A surface that mixes hydrophobic side chains, exposed loop backbone and charged groups poses a chemical problem: a binder must cover the nonpolar parts while compensating the polar ones for the water it displaces. The site considered here, on a toxin from Actinomycetes, is such a surface.

The target sequence, possibly one domain of the toxin, is: MNRGEVWRYEPIINRPGVSTRRLIISAAPINENPHLKVVLTLHVLDSDPGGLLAVELPPHGWASALHPEATVRSRLDECVGVADTETMDRVSVALRAAQDL

The starting design, a helical minibinder of 77 residues, is: SNSLSEEQLEQIFSLFDDPKIQKQFMKYEKSGKIAEDFTDEEILAKFEKLANDPKKFKKFMKEVKKDPDKLFEFLAN

Predicted starting complex, target first:
């Protein structure tokens, strides 16, 4: 799995009708280490939450820099897409803005 | 969740594979006993604290199998 990939997540609590897609945002040393039980992700939402901290991620929805998660690697079961470089640049800008970096 | 072993994670996930557990969780959430925005990450964080003592973790998992209400009391507190 790589930064910029969109994966299907298996939730612990199954809430029907809620998106379970996650955007991988962690760096290669984290992603490539299978002994780390988590990777870092953003939730991919079905609706635009608005503002500069949401990045459009067609066809999957909106990646939210306000919804980061340390996601259990084994619950990410299927890669369903890859964000392009321009989208990931916008995601990086949103993440820096959300953290005043 | 990095402090949970792969075996401990599997045990936790297995609890929630039961549709009766899912239904009871939604009941607690609807009644306000568990917050509506309670996340999977928050669930795992509660278990991480318990997992610091593997004997307590093992005992708790056995108790929950016999009495699932103990799981929801644990999550609500």
């Amino acid at each position: 799995m790589n930064r910029g990939e969109v994966w299907r997540y298996e939730p612990i609590i199954n809430r029907p009708g809620v998106s379970t897609r996650r955007l991988i945002i962690s760096a290669a040393p984290i992603n490539e280490n299978p002994h780390l039980k988590v990777v870092l992700t953003l939730h991919v939402l079905d609706s635009d939450p608005g503002g500069l901290l949401a990045v459009e991620l067609p066809p999957h929805g909106w990646a939210s820099a306000l919804h980061p998660e340390a996601t259990v690697r084994s619950r990410l079961d299927e890669c369903v897409g890859v964000a392009d470089t321009e989208t990931m640049d916008r995601v990086s800008v949103a993440l820096r803005a959300a953290q005043d970096l | 969740s990095n402090s949970l072993s792969e075996e401990q994670l599997e045990q936790i996930f297995s609890l929630f594979d039961d549709p009766k557990i899912q239904k009871q969780f939604m009941k607690y959430e609807k009644s306000g006993k568990i917050a509506e925005d309670f996340t999977d990450e928050e669930i795992l964080a509660k278990f991480e604290k318990l997992a610091n003592d593997p004997k307590k973790f093992k005992k708790f998992m056995k108790e929950v199998k016999k009495d699932p209400d103990k799981l929801f009391e644990f999550l609500a507190n």

All structures and binding outcomes described here are computed, not measured.

At the start, binder residues Phe13, Phe16, Phe25, Met26, Ile43 and Leu44 gather around Ile12 and Ile13 in a target loop, while binder Gln22 and Asp40 hydrogen-bond to that loop's backbone. The binder's Glu29 forms a salt bridge with target Arg15, and its N-terminal end lies against target Lys37. Each design applies its edits to the running best, so edited residues always belong to the binder.

Phe13→Glu + Gln22→Val + Leu44→Ile is strongly disfavored by the calculation. Beforehand, Phe13 in helix 1 rests against target Ile12, Val72 and Arg75, Gln22 bonds to the backbone of target Ile12 and Asn14, and Leu44 touches Ile12. Afterwards, no reliable bound arrangement emerges. A carboxylate in a nonpolar patch and the loss of a hydrogen-bonding amide are both plausible causes, but the edits cannot be separated.

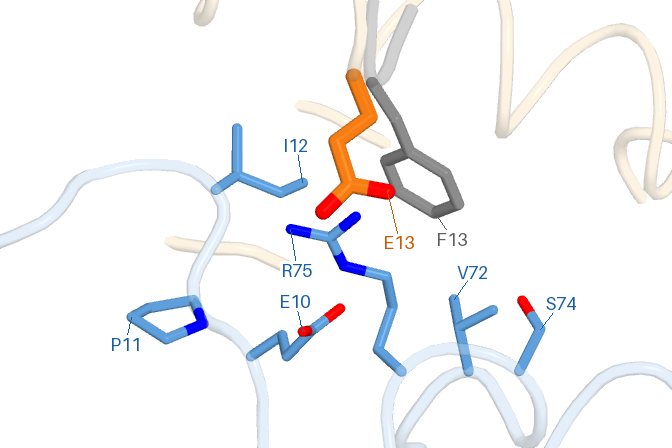
Phe13→Glu is laid onto the earlier pose near target Ile12, Val72 and Arg75, with the old side chain gray, the new one orange and target residues blue. Each close-up shows one of several predicted models, with close polar atoms joined by dashes; the text counts only contacts that most of the models share.

Phe38→Leu leaves predicted binding about the same and is not kept. This binder loop residue hydrogen-bonds to target Arg15 through its backbone, as leucine also does, which suggests that the ring is dispensable. A new salt bridge between binder Asp17 and target Arg75 brings no evident benefit.

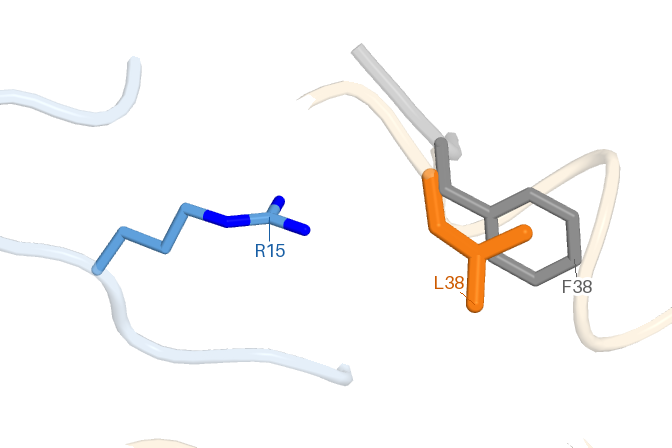
Phe38→Leu is shown beside target Arg15.

Ser1→Tyr + Phe13→Leu + Met26→Thr gives a poorer predicted binder. Tyr1 settles against target Val38, but Leu13 no longer reaches target Val72, and Thr26 gives up methionine's contacts with target Ile13 and Arg15. Binder Gln22 also loses its hydrogen bonds to the loop. The smaller side chains may cover the site less well, a loss that new polar contacts with target Lys37 and Arg75 apparently fail to offset.

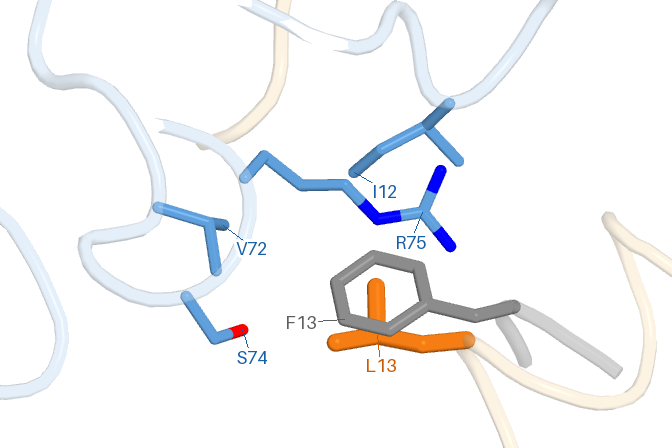
Phe13→Leu is shown among target Ile12, Val72, Ser74 and Arg75.

Phe38→Trp is expected to hurt greatly. Tryptophan retains the backbone bond to target Arg15 and adds contact with target Ile13, but binder Phe16 loses that isoleucine, and hydrogen bonds from binder Asn2 and Gln22 to target Lys37 and Asn14 disappear. Since leucine is tolerated here, the likely trouble is bulk, with the indole unsettling the fit around the loop.

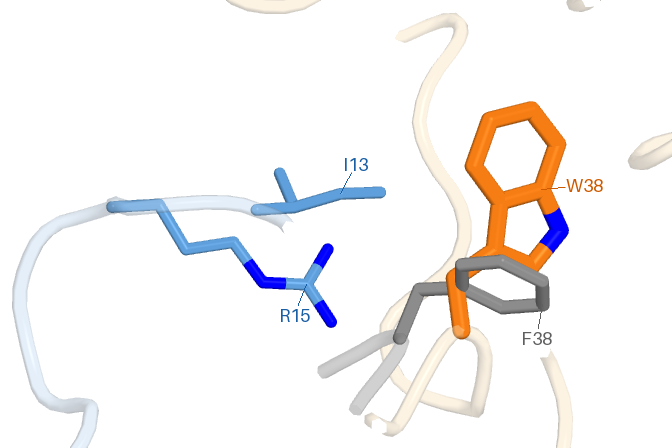
Phe38→Trp is shown near target Ile13 and Arg15, with the old binder laid onto the new pose.

With Leu4→Phe + Phe16→Arg, the design is a far poorer predicted binder. Leu4 only grazes target Lys37, whereas Phe16 in helix 1 covers both loop isoleucines. The variant has no dependable placement on the target. Putting a charge against those hydrocarbon side chains seems the likelier cause, although neither edit is tested alone.

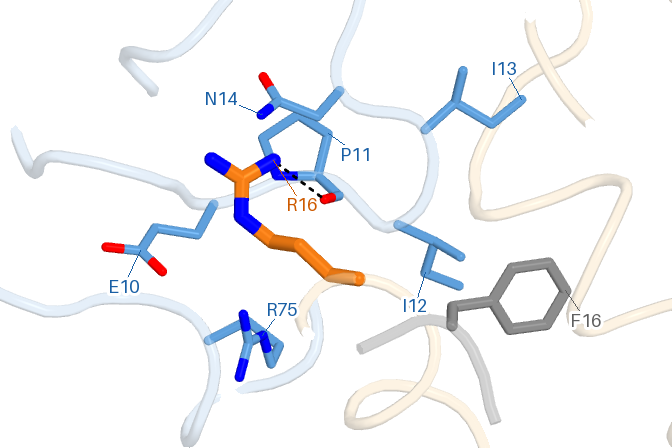
Phe16→Arg is shown with target residues including Ile12, Ile13 and Arg75.

Phe25→Tyr + Thr39→Ser is favored by the calculation and replaces the starting design as the running best. Tyr25 in helix 2 preserves the ring's contact with target Ile13, and Ser39 brushes target Glu69, where threonine has no lasting contact. Meanwhile, binder Met26 loses contact with target Arg15, and binder Asp40 loses its bond to the Ile13 backbone. These contacts do not explain the gain.

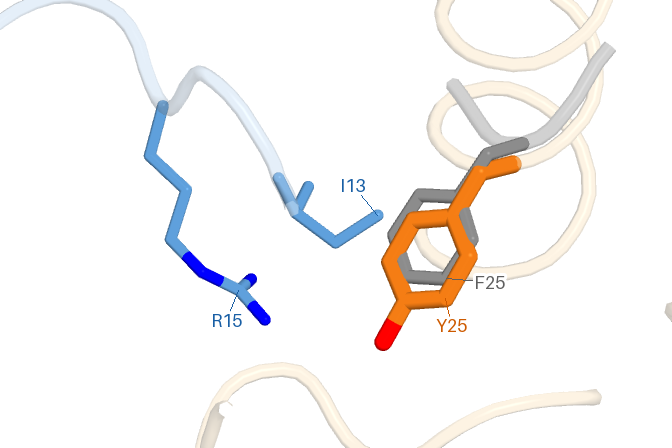
Phe25→Tyr is shown beside target Ile13 and Arg15.

Asn2→Phe + Glu6→Asp + Glu41→Phe is expected to help, and all three edits are carried forward. Phe2 trades hydrogen bonds with target Lys37 for packing against Lys37, Val38 and Val72. Asp6 forms a salt bridge with the same lysine, which glutamate merely leans on. In helix 3, Phe41 removes a negative charge close to target Glu69 and lies against target Val38 and Ala70. Added nonpolar burial and better charge pairing may both contribute, though no single edit can be credited.

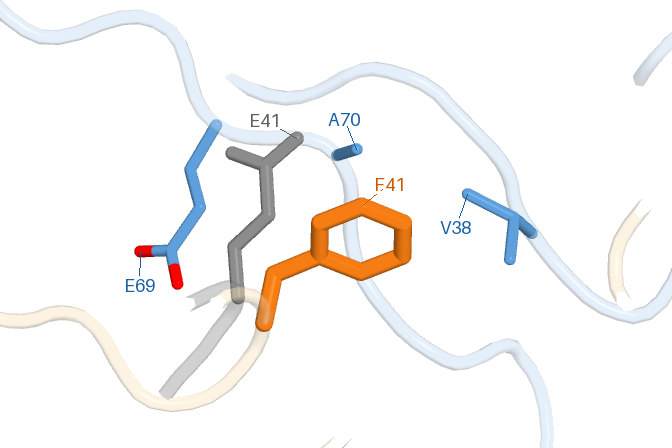
Glu41→Phe is shown with target Val38, Glu69 and Ala70.

The calculation disfavors Phe2→Val + Leu4→Phe + Glu29→Ile. Val2 makes none of the ring's contacts with target Lys37, Val38 and Val72, and Phe4 lacks leucine's backbone hydrogen bond to Lys37. Ile29 exchanges the salt bridge to target Arg15 for contact with target Ile13, while binder Asp40 lets go of target Ile12. The new nonpolar contacts seem insufficient to repay these losses.

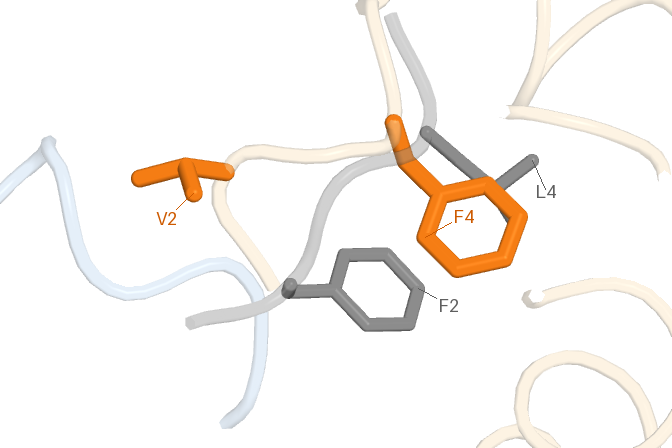
Phe2→Val + Leu4→Phe is shown with the old binder laid onto the new pose and no target residue close enough to draw.

Leu9→Pro + Glu29→Asp yields a much poorer predicted binder. Leu9 lies at the edge of target Lys37 and Val72, and Glu29 pairs with target Arg15, but the variant finds no convincing pose. Proline lacks a backbone amide hydrogen and may disrupt helix 1, while the shorter aspartate may struggle to reach the arginine.

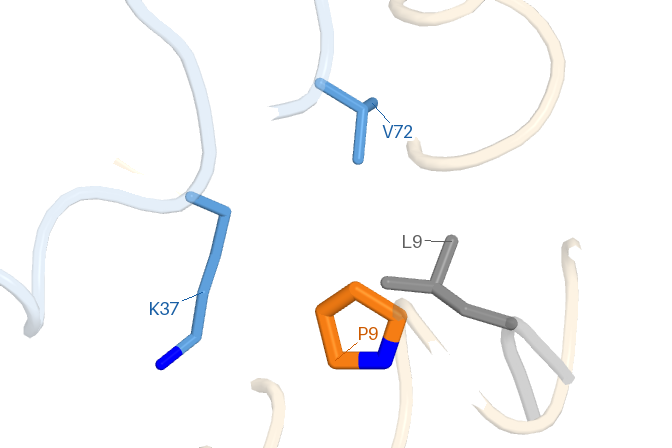
Leu9→Pro is shown near target Lys37 and Val72.

Phe47→Leu makes a better predicted binder and joins the running best. Neither side chain at this helix 3 position maintains contact with the target, but binder Phe41 now also rests on target Glu69. The effect is presumably indirect, perhaps a small adjustment in how the helix sits.

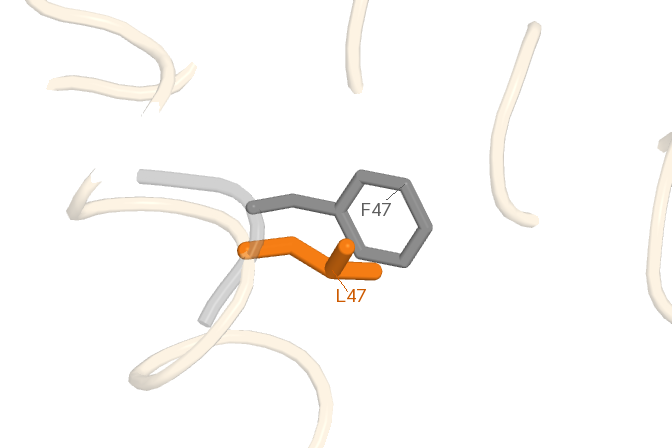
Phe47→Leu is shown with no target residue close enough to draw.

Leu4→Gln + Asp40→Trp + Phe41→Trp is heavily disfavored. In the running best, Leu4 bonds through its backbone to target Lys37, Asp40 hydrogen-bonds to target Tyr9 and the backbone of Ile12 and Ile13, and Phe41 covers target Val38, Glu69 and Ala70. The edited binder cannot be placed with any assurance. Tryptophan cannot reproduce the carboxylate's bonds, and adjacent indoles may also crowd the site.

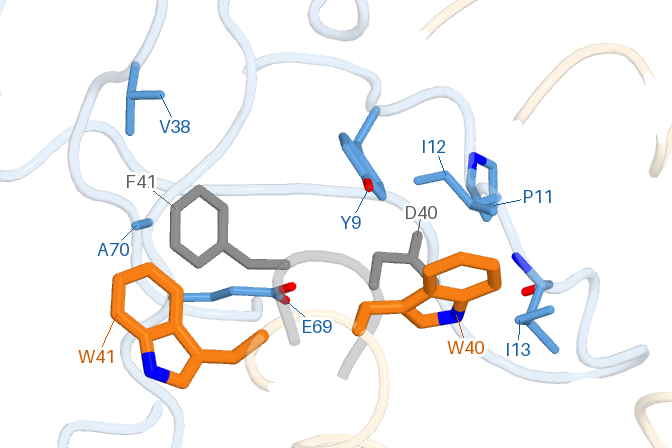
Asp40→Trp + Phe41→Trp is laid onto the earlier pose near target Tyr9, Ile12, Ile13, Val38 and Glu69.

Asn52→Gln + Lys65→Glu is essentially neutral in the calculation, so the running best stands. These positions, in a binder loop and helix 4, have no persistent target contact before or after, which probably explains why even a charge reversal is tolerated.

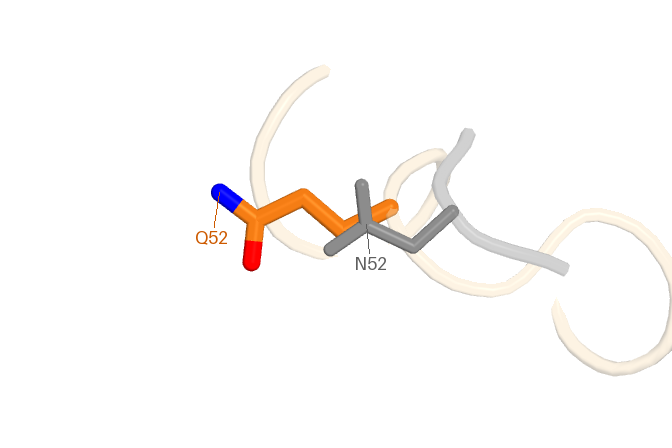
Asn52→Gln is shown with no target residue within drawing range.

Phe2→Ile + Phe38→Tyr is expected to hurt. Ile2 retains contact with target Val38 but gives up Lys37 and Val72, while Tyr38 turns a marginal contact with target Arg15 into a backbone hydrogen bond. As with valine, a branched side chain at position 2 appears to span less surface than the ring, although the added bulk at position 38 may share the blame.

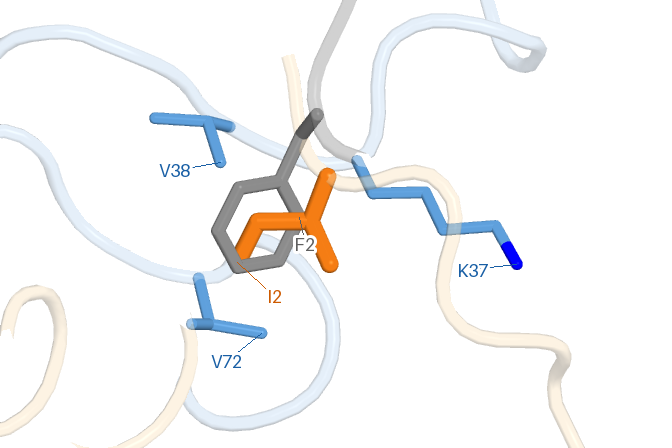
Phe2→Ile is shown with target Lys37, Val38 and Val72.

Val64→Ala + Phe72→Met is favored, and both edits are retained. These binder residues lie in helices 4 and 5, and neither engages the target steadily in either form. Interface contacts offer no explanation; a change in the binder's own packing is one possibility.

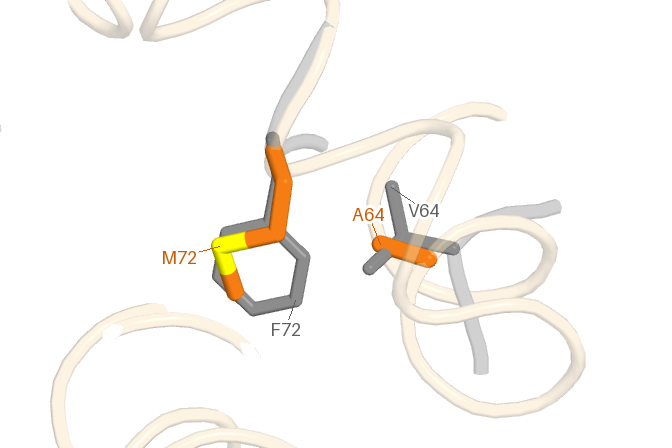
Val64→Ala + Phe72→Met is shown with no target residue near enough to draw.

Phe13→Lys + Met26→Gln + Asp40→Asn is expected to hurt severely. Before the edits, Phe13 lies against target Ile12 and Arg75, Met26 only skims the target loop, and Asp40 bonds to that loop and to target Tyr9. No credible complex is modelled afterwards. Lysine would bring positive charge near Arg75, and asparagine replaces an acceptor oxygen with a donor group that may suit backbone amides poorly. Either could account for the result.

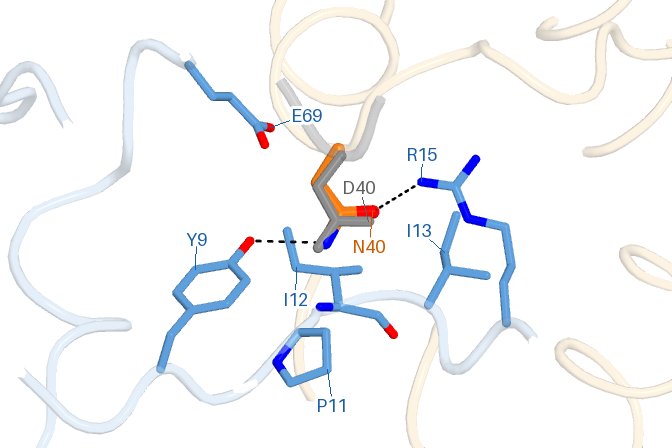
Asp40→Asn is shown with target residues including Tyr9, Ile12, Ile13 and Glu69.

Tyr25→Arg + Phe41→Tyr produces a far poorer predicted binder. Arg25 still touches target Ile13 but places its charge close to target Arg15. Tyr41 stays on target Glu69 and Ala70 while losing Val38, and binder Phe16 slips off Ile13. Charge repulsion and reduced nonpolar coverage plausibly outweigh new backbone bonds to Arg15.

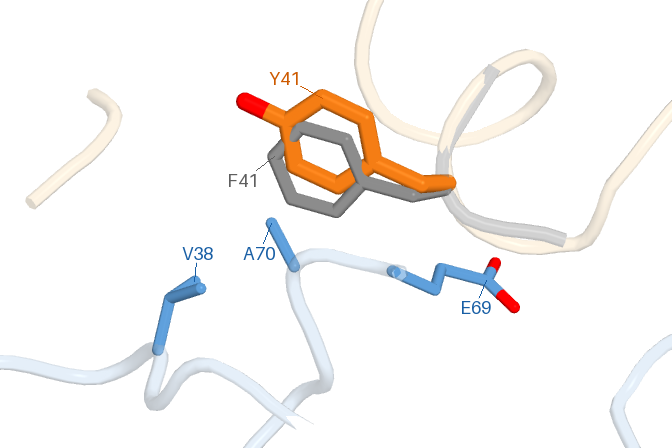
Phe41→Tyr is shown beside target Val38, Glu69 and Ala70.

Leu9→Gln is disfavored by the calculation. In the running best, leucine now sits against target Val72, whereas glutamine only brushes target Lys37 and Ser74. Binder Phe2 also loses Val72, and binder Leu4 loses its bond to Lys37. A nonpolar, helix-compatible residue here thus seems to help seat the N-terminal segment, consistent with the proline design.

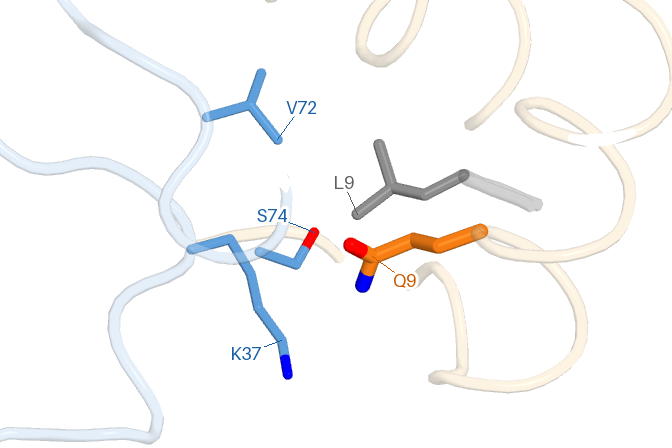
Leu9→Gln is shown near target Lys37, Val72 and Ser74.

The overall best design carries Asn2→Phe + Glu6→Asp + Phe25→Tyr + Thr39→Ser + Glu41→Phe + Phe47→Leu + Val64→Ala + Phe72→Met. It is a far better predicted binder than the start, and its interface is modelled with confidence.

Its sequence is: SFSLSDEQLEQIFSLFDDPKIQKQYMKYEKSGKIAEDFSDFEILAKLEKLANDPKKFKKFMKEAKKDPDKLMEFLAN

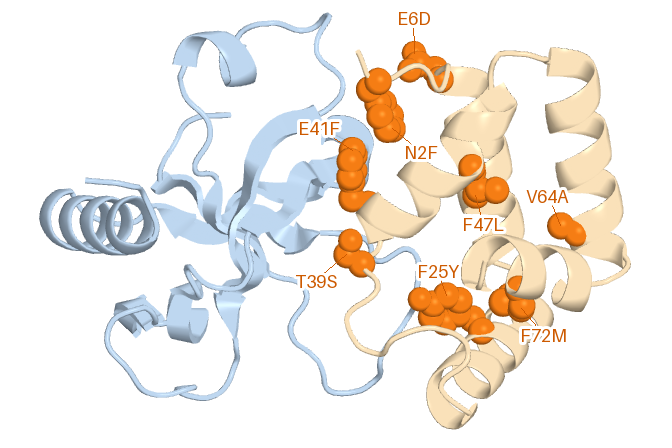
The whole final complex is shown with the target pale blue, the binder pale orange and side chains that differ from the start as orange spheres.

The predictions favor a binder that encloses target Ile12 and Ile13 with aromatic and aliphatic side chains, here Phe13, Phe16, Tyr25, Ile43 and Leu44, while Gln22 and Asp40 satisfy the loop's backbone. They also favor covering the patch formed by target Val38, Ala70 and Val72, with phenylalanine at binder positions 2 and 41 and leucine at position 9. Binder Asp6 and Glu29 supply opposite charges for target Lys37 and Arg15. Away from the interface, smaller side chains at position 47, and at 64 and 72 together, are expected to help for reasons that remain unclear.

Most of the cautions rest on combined edits and are therefore inferences. The calculation disfavors designs that put charges in place of the rings at binder positions 13, 16 or 25, replace Asp40 or Glu29, or shrink Phe2. It also argues against proline or glutamine at position 9 and tryptophan at position 38. Added nonpolar surface appears most useful when it leaves the packing and hydrogen bonds around the target loop largely in place.